User: The target is a nuclear transport factor 2 family protein from Pseudomonadota: MDKDSIRKLEDQRYAAMCAGDAQTLDKLLADTLVYTHSYGGADSKANYLDGIRAKKWQYRKIERPKENIQVHGDCAVVTGQVRIELLSDGKPKTLNSAYTNVWIKGPKGWQMVAWQSTPLPA

The starting nanobody, numbered sequentially rather than by an antibody scheme, is: EVKLVESGGGLVQPGGSLRLSCAASGSISSLRFMGWYRQTPGKQRDLVADIFSDGDTYYGDSVKGRFTISRDNTKNTVYLQMNSLKPEDTAVYYCYGLTKRGTSYWGQGTQVTVSS

Co-folded model of the target and the binder:
């Protein structure tokens, strides 16, 4: 099922984030990616991967208490909630966010083209 | 709480074989996704292999064809058969697991050394 394929790619993406594995992320992320962080600012794929390689973001733990996947042909929309523990520029942070991300099926298979998150209230 | 315990690491000559195991212990639900990463000193962790509960697998480019990941779902245990080992495979191998709720766990790592 296409939903199962997207779930597996999401599992691999989050594992790669926690591992700091820019090589796997490069395969999963579209060249046109816009990655909008929960506390503002958007990165291109290149800037995001540079941040991973430089340990600007060191993801320690990622939990997904909610995850919903909609597949519409070659487009998949994932919505949910994520709790992330990370070091951001060496400083510990915990993020609790609602999110939407989008995957597109292209010549290289499914790749994520957009990430957007919104901080949840306390 | 889930604890991942790796075993099977050690010293082996080039061309040799090793089999790693990773067992989940503690309070456990079925793990949805398990896998192996490896890390050499001073470098980032590299994907070795992933396995899903339905048996689907994915391999890092450098190990494809030489390593085989398998899973015993009744024991929540993952195995990594490593054949045709090269000095470049020398690393700490970390087990990784994901629960059905999306919570991730990492093991402490096991050293594999390939040296003549």
């Amino acid at each position: 099922m296409d939903k199962d394929s997207i779930r597996k790619l999401e599992d691999q993406r989050y594992a790669a984030m926690c591992a700091g594995d820019a090589q796997t992320l490069d395969k999963l992320l579209a060249d046109t990616l816009v990655y909008t962080h929960s506390y503002g600012g958007a990165d291109s794929k290149a800037n995001y991967l540079d941040g991973i390689r430089a340990k600007k973001w060191q993801y320690r733990k990622i939990e997904r208490p909610k995850e919903n996947i909609q597949v519409h042909g070659d487009c998949a929309v994932v919505t949910g909630q994520v709790r992330i523990e990370l070091l951001s520029d060496g400083k510990p942070k915990t993020l609790n966010s609602a999110y939407t991300n989008v995957w597109i099926k292209g010549p290289k298979g499914w790749q994520m083209v957009a990430w957007q998150s919104t901080p949840l209230p306390a | 709480e889930v604890k991942l315990v790796e075993s099977g690491g050690g010293l082996v000559q080039p061309g040799g074989s090793l089999r790693l195991s990773c067992a989940a212990s503690g309070s456990i639900s079925s793990l949805r996704f398990m896998g192996w990463y490896r890390q050499t000193p001073g470098k980032q962790r590299d994907l070795v292999a992933d396995i899903f509960s339905d048996g689907d697998t994915y391999y890092g480019d450098s190990v494809k064809g030489r390593f085989t990941i398998s899973r015993d779902n009744t024991k929540n245990t993952v195995y990594l058969q490593m054949n045709s080992l090269k000095p470049e495979d020398t690393a700490v191998y970390y087990c990784y697991g994901l629960t059905k709720r999306g919570t991730s766990y990492w093991g402490q790592g096991t050293q594999v050394t390939v040296s003549s």

Expert: The structures and the effects of each sequence change are inferred from computer predictions, not measured.

User: What does F33I/S104P do to the starting nanobody?

Expert: It is predicted to strengthen binding and becomes the reference, the design that later steps build on. In CDR3, S104 only grazes target C18, K61 and I62, whereas the proline ring rests against C18 and K61. In CDR1, isoleucine loosens the contact that F33 makes with target D11 and Q12. Binder R32 also gains a salt bridge to target E67, and binder D50 a hydrogen bond to target Q12. Proline may supply both nonpolar surface and loop stiffness, but the two replacements cannot be credited separately.

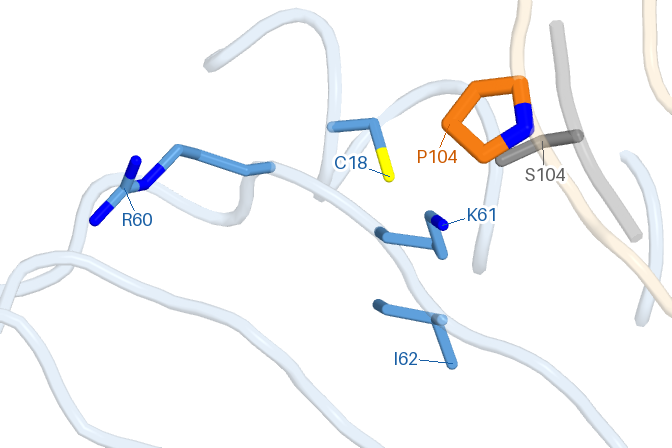
S104P is shown near target C18, R60, K61 and I62, with the old side chain gray, the new one orange and target residues blue. In every panel, a dashed line is a polar contact in that particular model; the description keeps to bonds found in a majority of the models.

User: How does I33A/P104S compare with that reference?

Expert: It ranks lower, so I33 and P104 stay. Alanine gives up the light contact with target D11 and Q12, and serine merely brushes target C18 and I62. The salt bridge from binder R32 to target E67 goes too. Some contacts appear elsewhere, but they apparently fail to make up for two smaller side chains.

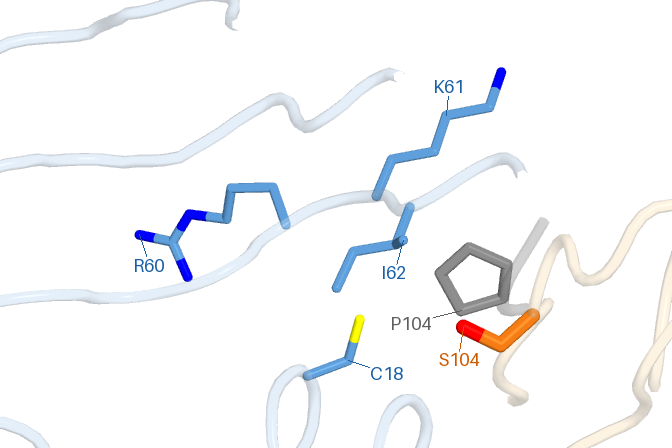
P104S is shown beside target C18, R60, K61 and I62.

User: What about F52L/Y96S?

Expert: This pair underperforms badly in silico and is dropped. In CDR2, F52 lies against target K8 and Q12, while leucine reaches only K8. In CDR3, serine loses the contact of Y96 with target A15, and framework Y37 also loses its hydrogen bond to target D21. Removing two aromatic rings plausibly leaves this target helix less well covered, though either loss could dominate.

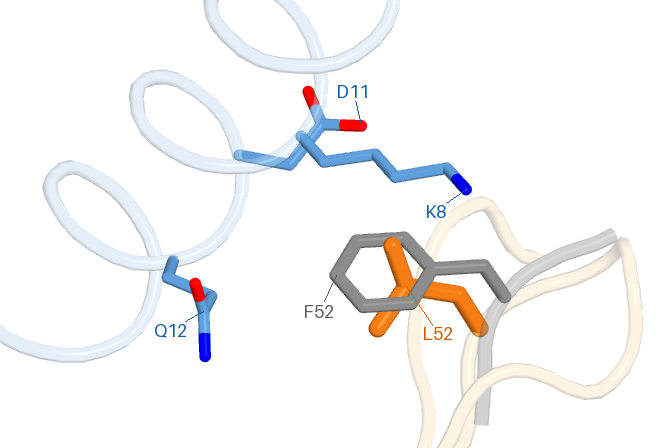
F52L is shown with target K8, D11 and Q12.

User: And L31F, in CDR1?

Expert: It ranks higher and joins the reference. Neither leucine nor phenylalanine touches the target consistently here. Nearby, binder I33 settles against target Q12, while binder T103 loses a hydrogen bond to target E63. The larger ring may act by reshaping the loop, but direct contacts do not explain the gain.

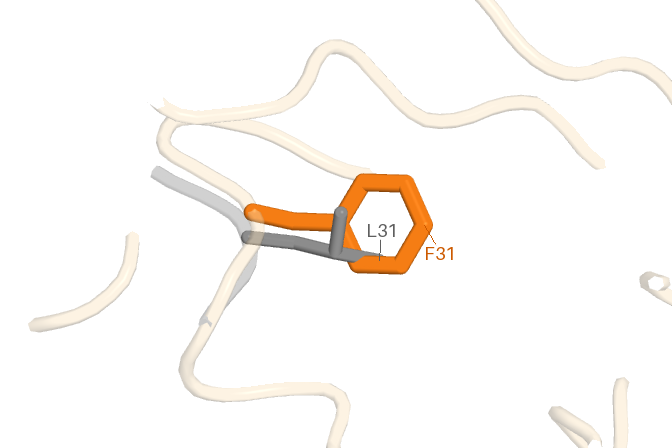
L31F is shown with no target residue close enough to draw.

User: What happens with R32I/I33K?

Expert: By the model, this variant is far less likely to bind, and it is set aside. In the reference, binder R32 forms salt bridges with target D11 and E67, despite lying near the positive target residues R7 and R64, and binder I33 meets target Q12. The variant cannot be placed reliably, so its contacts are unknown. Losing the salt bridges is a plausible cause, as is putting a charge where a nonpolar side chain sits.

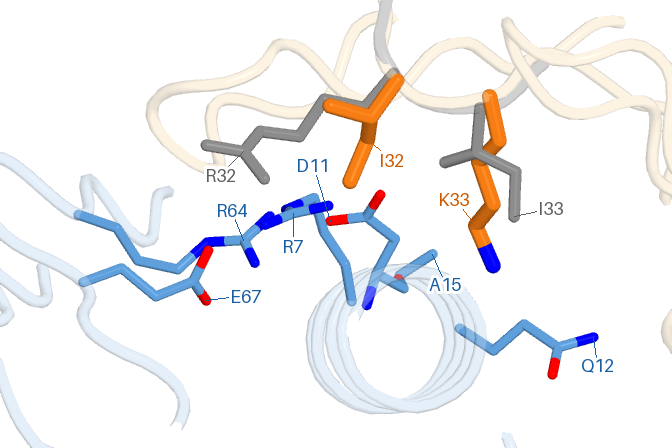
R32I/I33K is laid onto the earlier design's pose, near target R7, D11, Q12, A15, R64 and E67.

User: How does S53N fare?

Expert: Its rank is about the same, and the reference keeps serine. Neither side chain at this CDR2 position engages the target steadily, which may explain the tolerance. Framework Q44 picks up a hydrogen bond to the backbone of target R53, without evident benefit.

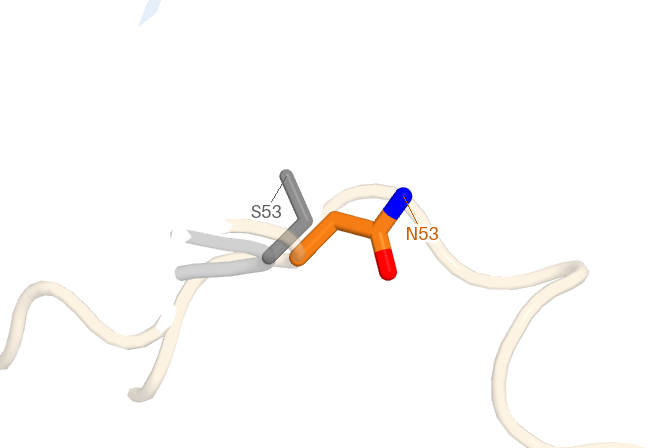
S53N is shown with no target residue near enough to include.

User: What does D56E do?

Expert: Predicted binding is essentially unchanged, so D56 stays. Both acids at this CDR2 position lie against target K8 and form a salt bridge with it. The flexible lysine can presumably accommodate glutamate's extra methylene group.

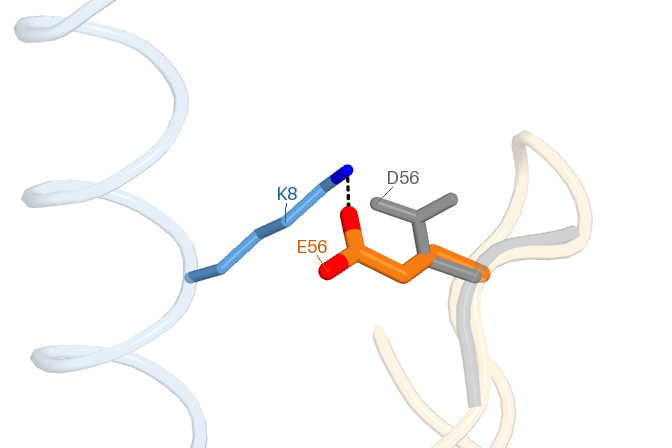
D56E is shown next to target K8.

User: The next step is R32E/R101Y. How does it come out?

Expert: It ranks far lower and is not kept. In the reference, binder R32 pairs with target D11 and E67, and R101 in CDR3 makes a backbone-to-backbone hydrogen bond with target R64. No trustworthy arrangement emerges for the variant. Glutamate would face two acids in the old geometry, so repulsion is a reasonable inference, although the tyrosine may also contribute.

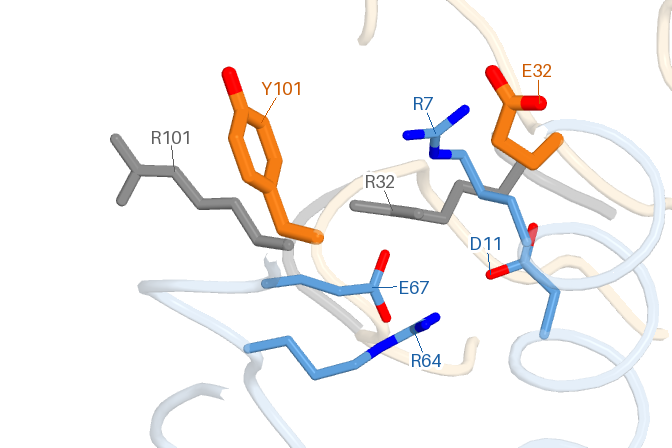
R32E/R101Y is shown with target R7, D11, R64 and E67.

User: And T99S/R101K, both in CDR3?

Expert: The pair outperforms the reference in silico, and both replacements carry forward. Position 99 has no stable target contact before or after. Lysine at 101 lacks the backbone hydrogen bond to target R64 and only skims target K61 and E63. Binder R32 no longer sits near the like charge of target R7, but also loses its salt bridge to target E67. These mixed changes do not clearly account for the improvement.

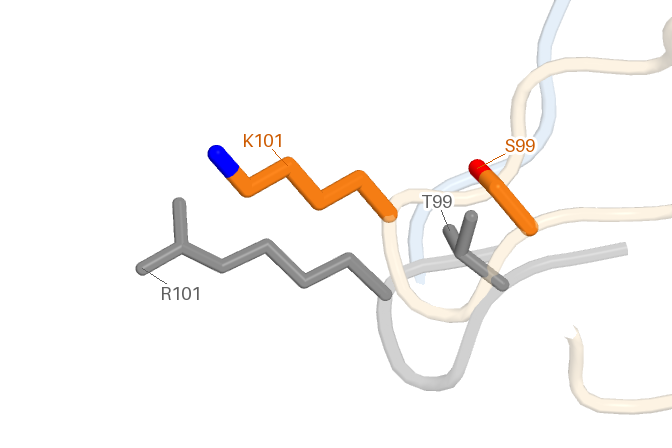
T99S/R101K is shown with no target residue close enough to draw.

User: What is the result of I33W/D56Q?

Expert: It is predicted to weaken binding sharply, and the reference stands. Binder I33 rests on target Q12 and binder D56 pairs with target K8 beforehand, but the model finds no convincing complex afterward. Tryptophan may be too bulky against the helix, and neutral glutamine cannot form the salt bridge. This step does not separate the two effects.

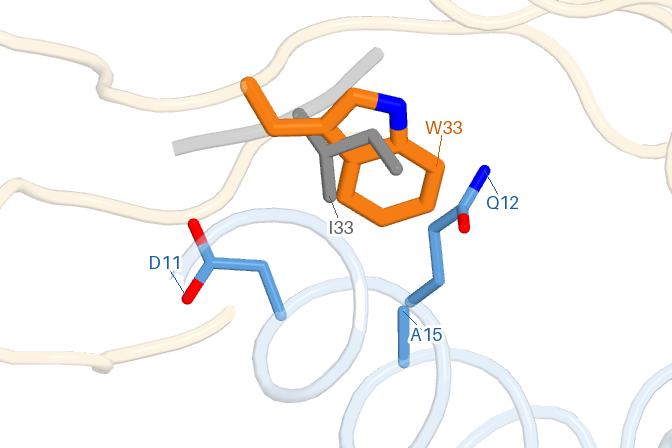
I33W is shown beside target D11, Q12 and A15.

User: How about L98K/G102A?

Expert: It underperforms by a wide margin in silico and is discarded. In the reference CDR3, L98 nestles against target Y14 and A15, and the backbone of G102 hydrogen-bonds to that of target I62. The variant's placement is too uncertain to read. A charged lysine probably suits that largely nonpolar patch poorly, though an effect of alanine on the loop cannot be excluded.

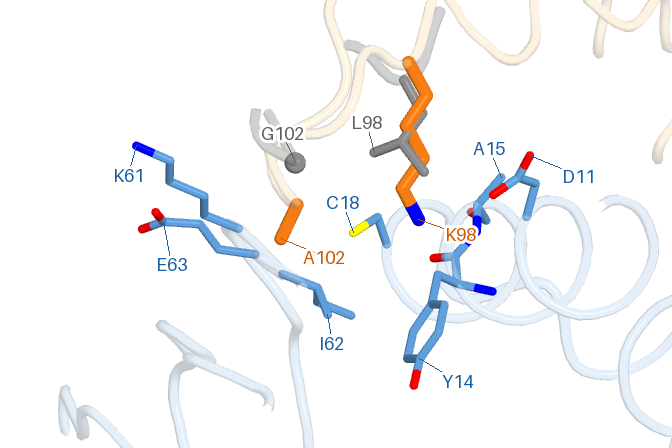
L98K/G102A is laid onto the earlier design's pose, near target residues including Y14, A15, C18 and I62.

User: What does G102P do by itself?

Expert: It ranks about level with the reference, which retains glycine. The backbone hydrogen bond to target I62 gives way to contact between the proline and target E63, and binder R32 regains its salt bridge to target E67. Neither glycine nor that hydrogen bond appears essential. This points toward L98K as the larger problem in the previous step, without proving it.

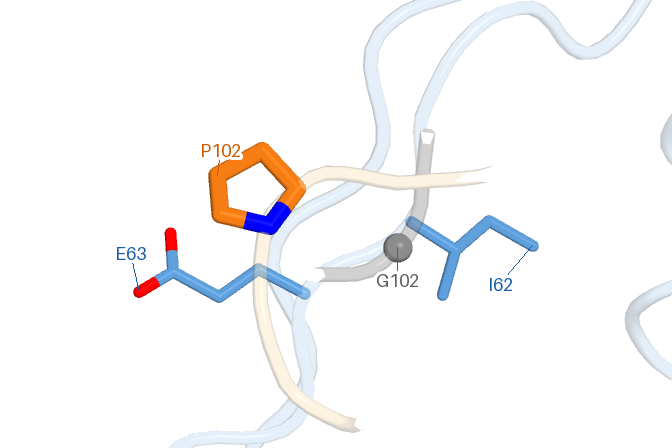
G102P is shown with target I62 and E63.

User: And Y58N, in CDR2?

Expert: The model makes this variant less likely to bind, so Y58 stays. Tyrosine lightly touches target Q12 and K27, while asparagine only brushes Q12. Target Q12 also loses its contact with binder I33 and its hydrogen bond to binder D50. The ring may therefore help organize the neighboring interface despite making little contact itself.

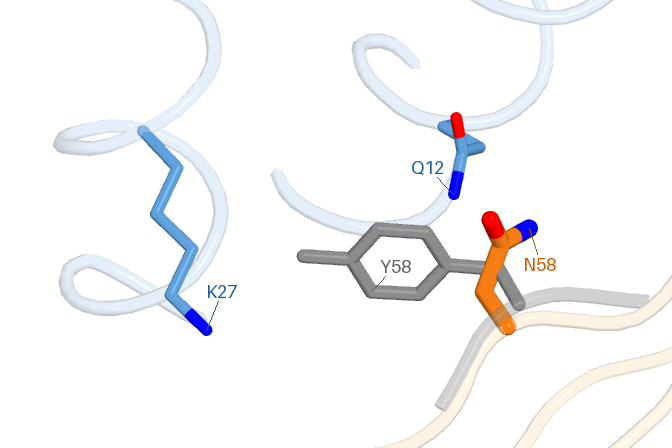
Y58N is shown near target Q12 and K27.

User: What comes of D56S/K101R?

Expert: There is little change in silico, and neither replacement is adopted. Serine trades the salt bridge with target K8 for a hydrogen bond to it. Arginine at 101 comes near the like charge of target K61, which lysine only skims. Unless the effects cancel, position 56 can do without a negative charge, which casts more suspicion on tryptophan in I33W/D56Q.

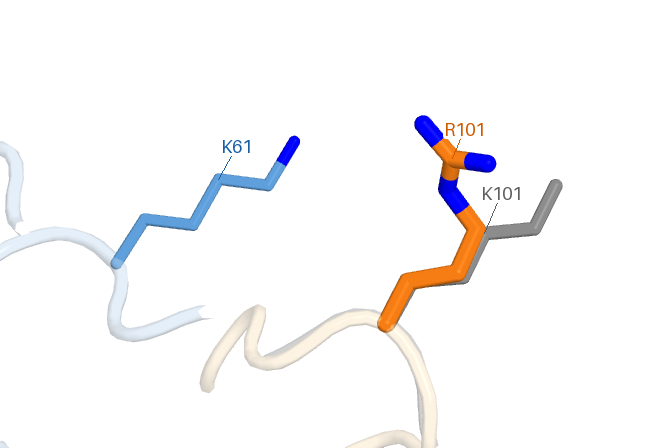
K101R is shown next to target K61.

User: How does R32Y/P104E compare?

Expert: Binding is predicted to be much weaker, so the reference is unchanged. There, binder R32 forms a salt bridge with target D11 and lies along target R64, while binder P104 sits against target C18 and R60. The variant has no dependable bound structure. Tyrosine removes the charge that complements D11, and glutamate replaces a compact ring with a flexible acid; either or both could be responsible.

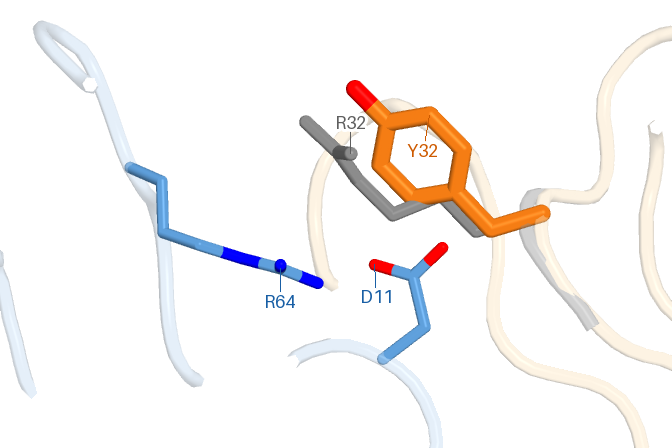
R32Y is laid onto the earlier design's pose, beside target D11 and R64.

User: What about I33Y/P104S?

Expert: It ranks far below the reference and is left behind. Tyrosine at 33 contacts target A15 instead of Q12, and serine at 104 makes only glancing contacts where proline fits against target C18 and R60. Binder L98 shifts from target Y14 and A15 to D11. The tyrosine may be crowding it out, although the loss of proline could also rearrange CDR3.

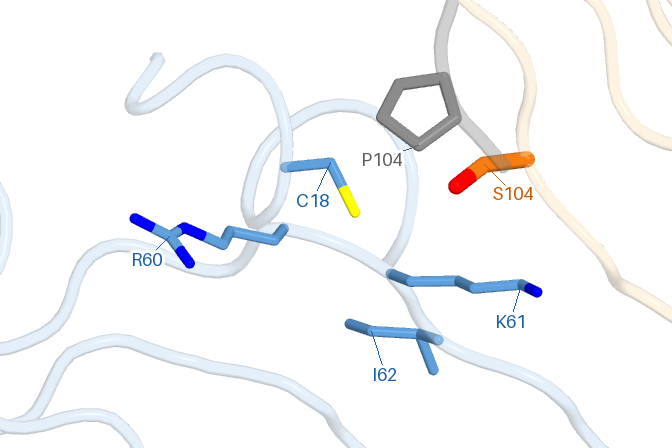
P104S is shown with target C18, R60, K61 and I62.

User: And Y96K?

Expert: It underperforms in silico, and tyrosine is retained. In this reference, binder Y96 only just reaches target A15, and lysine does the same, so the contacts do not explain the drop. The aromatic ring might support the nanobody's own structure, which would also fit the result of F52L/Y96S.

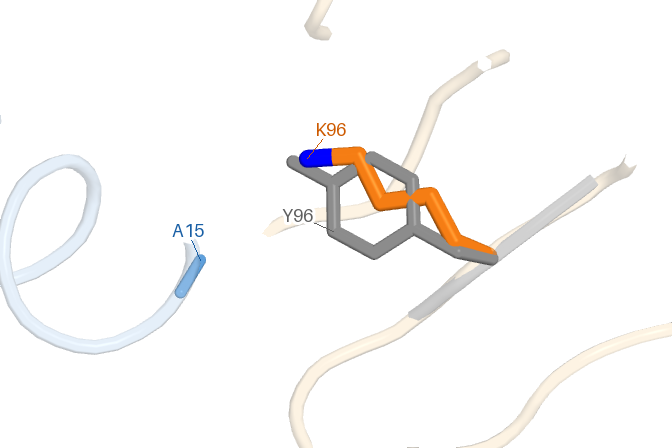
Y96K is shown beside target A15.

User: Which design is best overall?

Expert: The design carrying L31F/F33I/T99S/R101K/S104P ranks far higher than the start, and its interface is predicted with confidence. Its sequence is: EVKLVESGGGLVQPGGSLRLSCAASGSISSFRIMGWYRQTPGKQRDLVADIFSDGDTYYGDSVKGRFTISRDNTKNTVYLQMNSLKPEDTAVYYCYGLSKKGTPYWGQGTQVTVSS

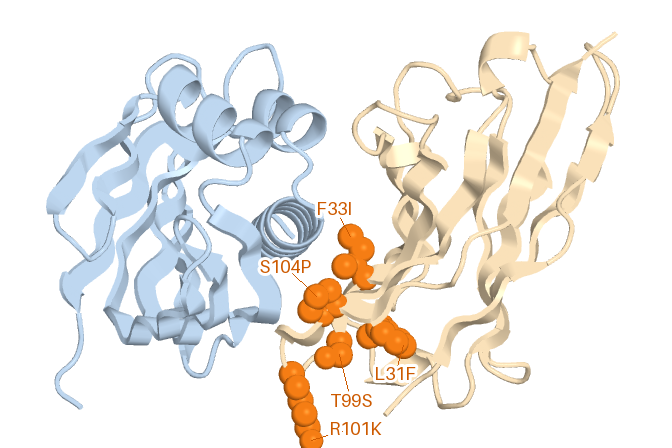
The whole final complex is shown with the target pale blue, the binder pale orange and the side chains that differ from the start as orange spheres.

User: What does this target want from a binder?

Expert: The predictions favor nonpolar contact along the target's helical face, bordered by complementary charges. Binder L98 covers target Y14 and A15, the P104 ring meets target C18 and R60, and aromatic framework residues Y37 and W106 cover target A19, with Y37 also hydrogen-bonding to target D21. Around target Q12, the favored binder has a medium-sized aliphatic I33, an aromatic F52 and a hydrogen-bonding D50.

For charge, the predictions favor binder R32 opposite target D11, binder D54 and D56 opposite target K8, and binder D61 opposite target K27. Position 56 also accepts glutamate, and serine alongside K101R. The roles of binder Y37, D50, D54, D61 and W106 rest on modelled contacts alone, since none is replaced. Aromatic rings at binder positions 31, 58 and 96 are favored in single replacements, despite little or no direct contact.

The predictions disfavor variants that remove binder R32 or P104, shrink F52, put lysine at 98, or make position 33 tiny, charged or bulky. Those warnings all come from paired replacements, so each is provisional. The favored course is to keep the arginine, the nonpolar contacts and the supporting aromatic rings together.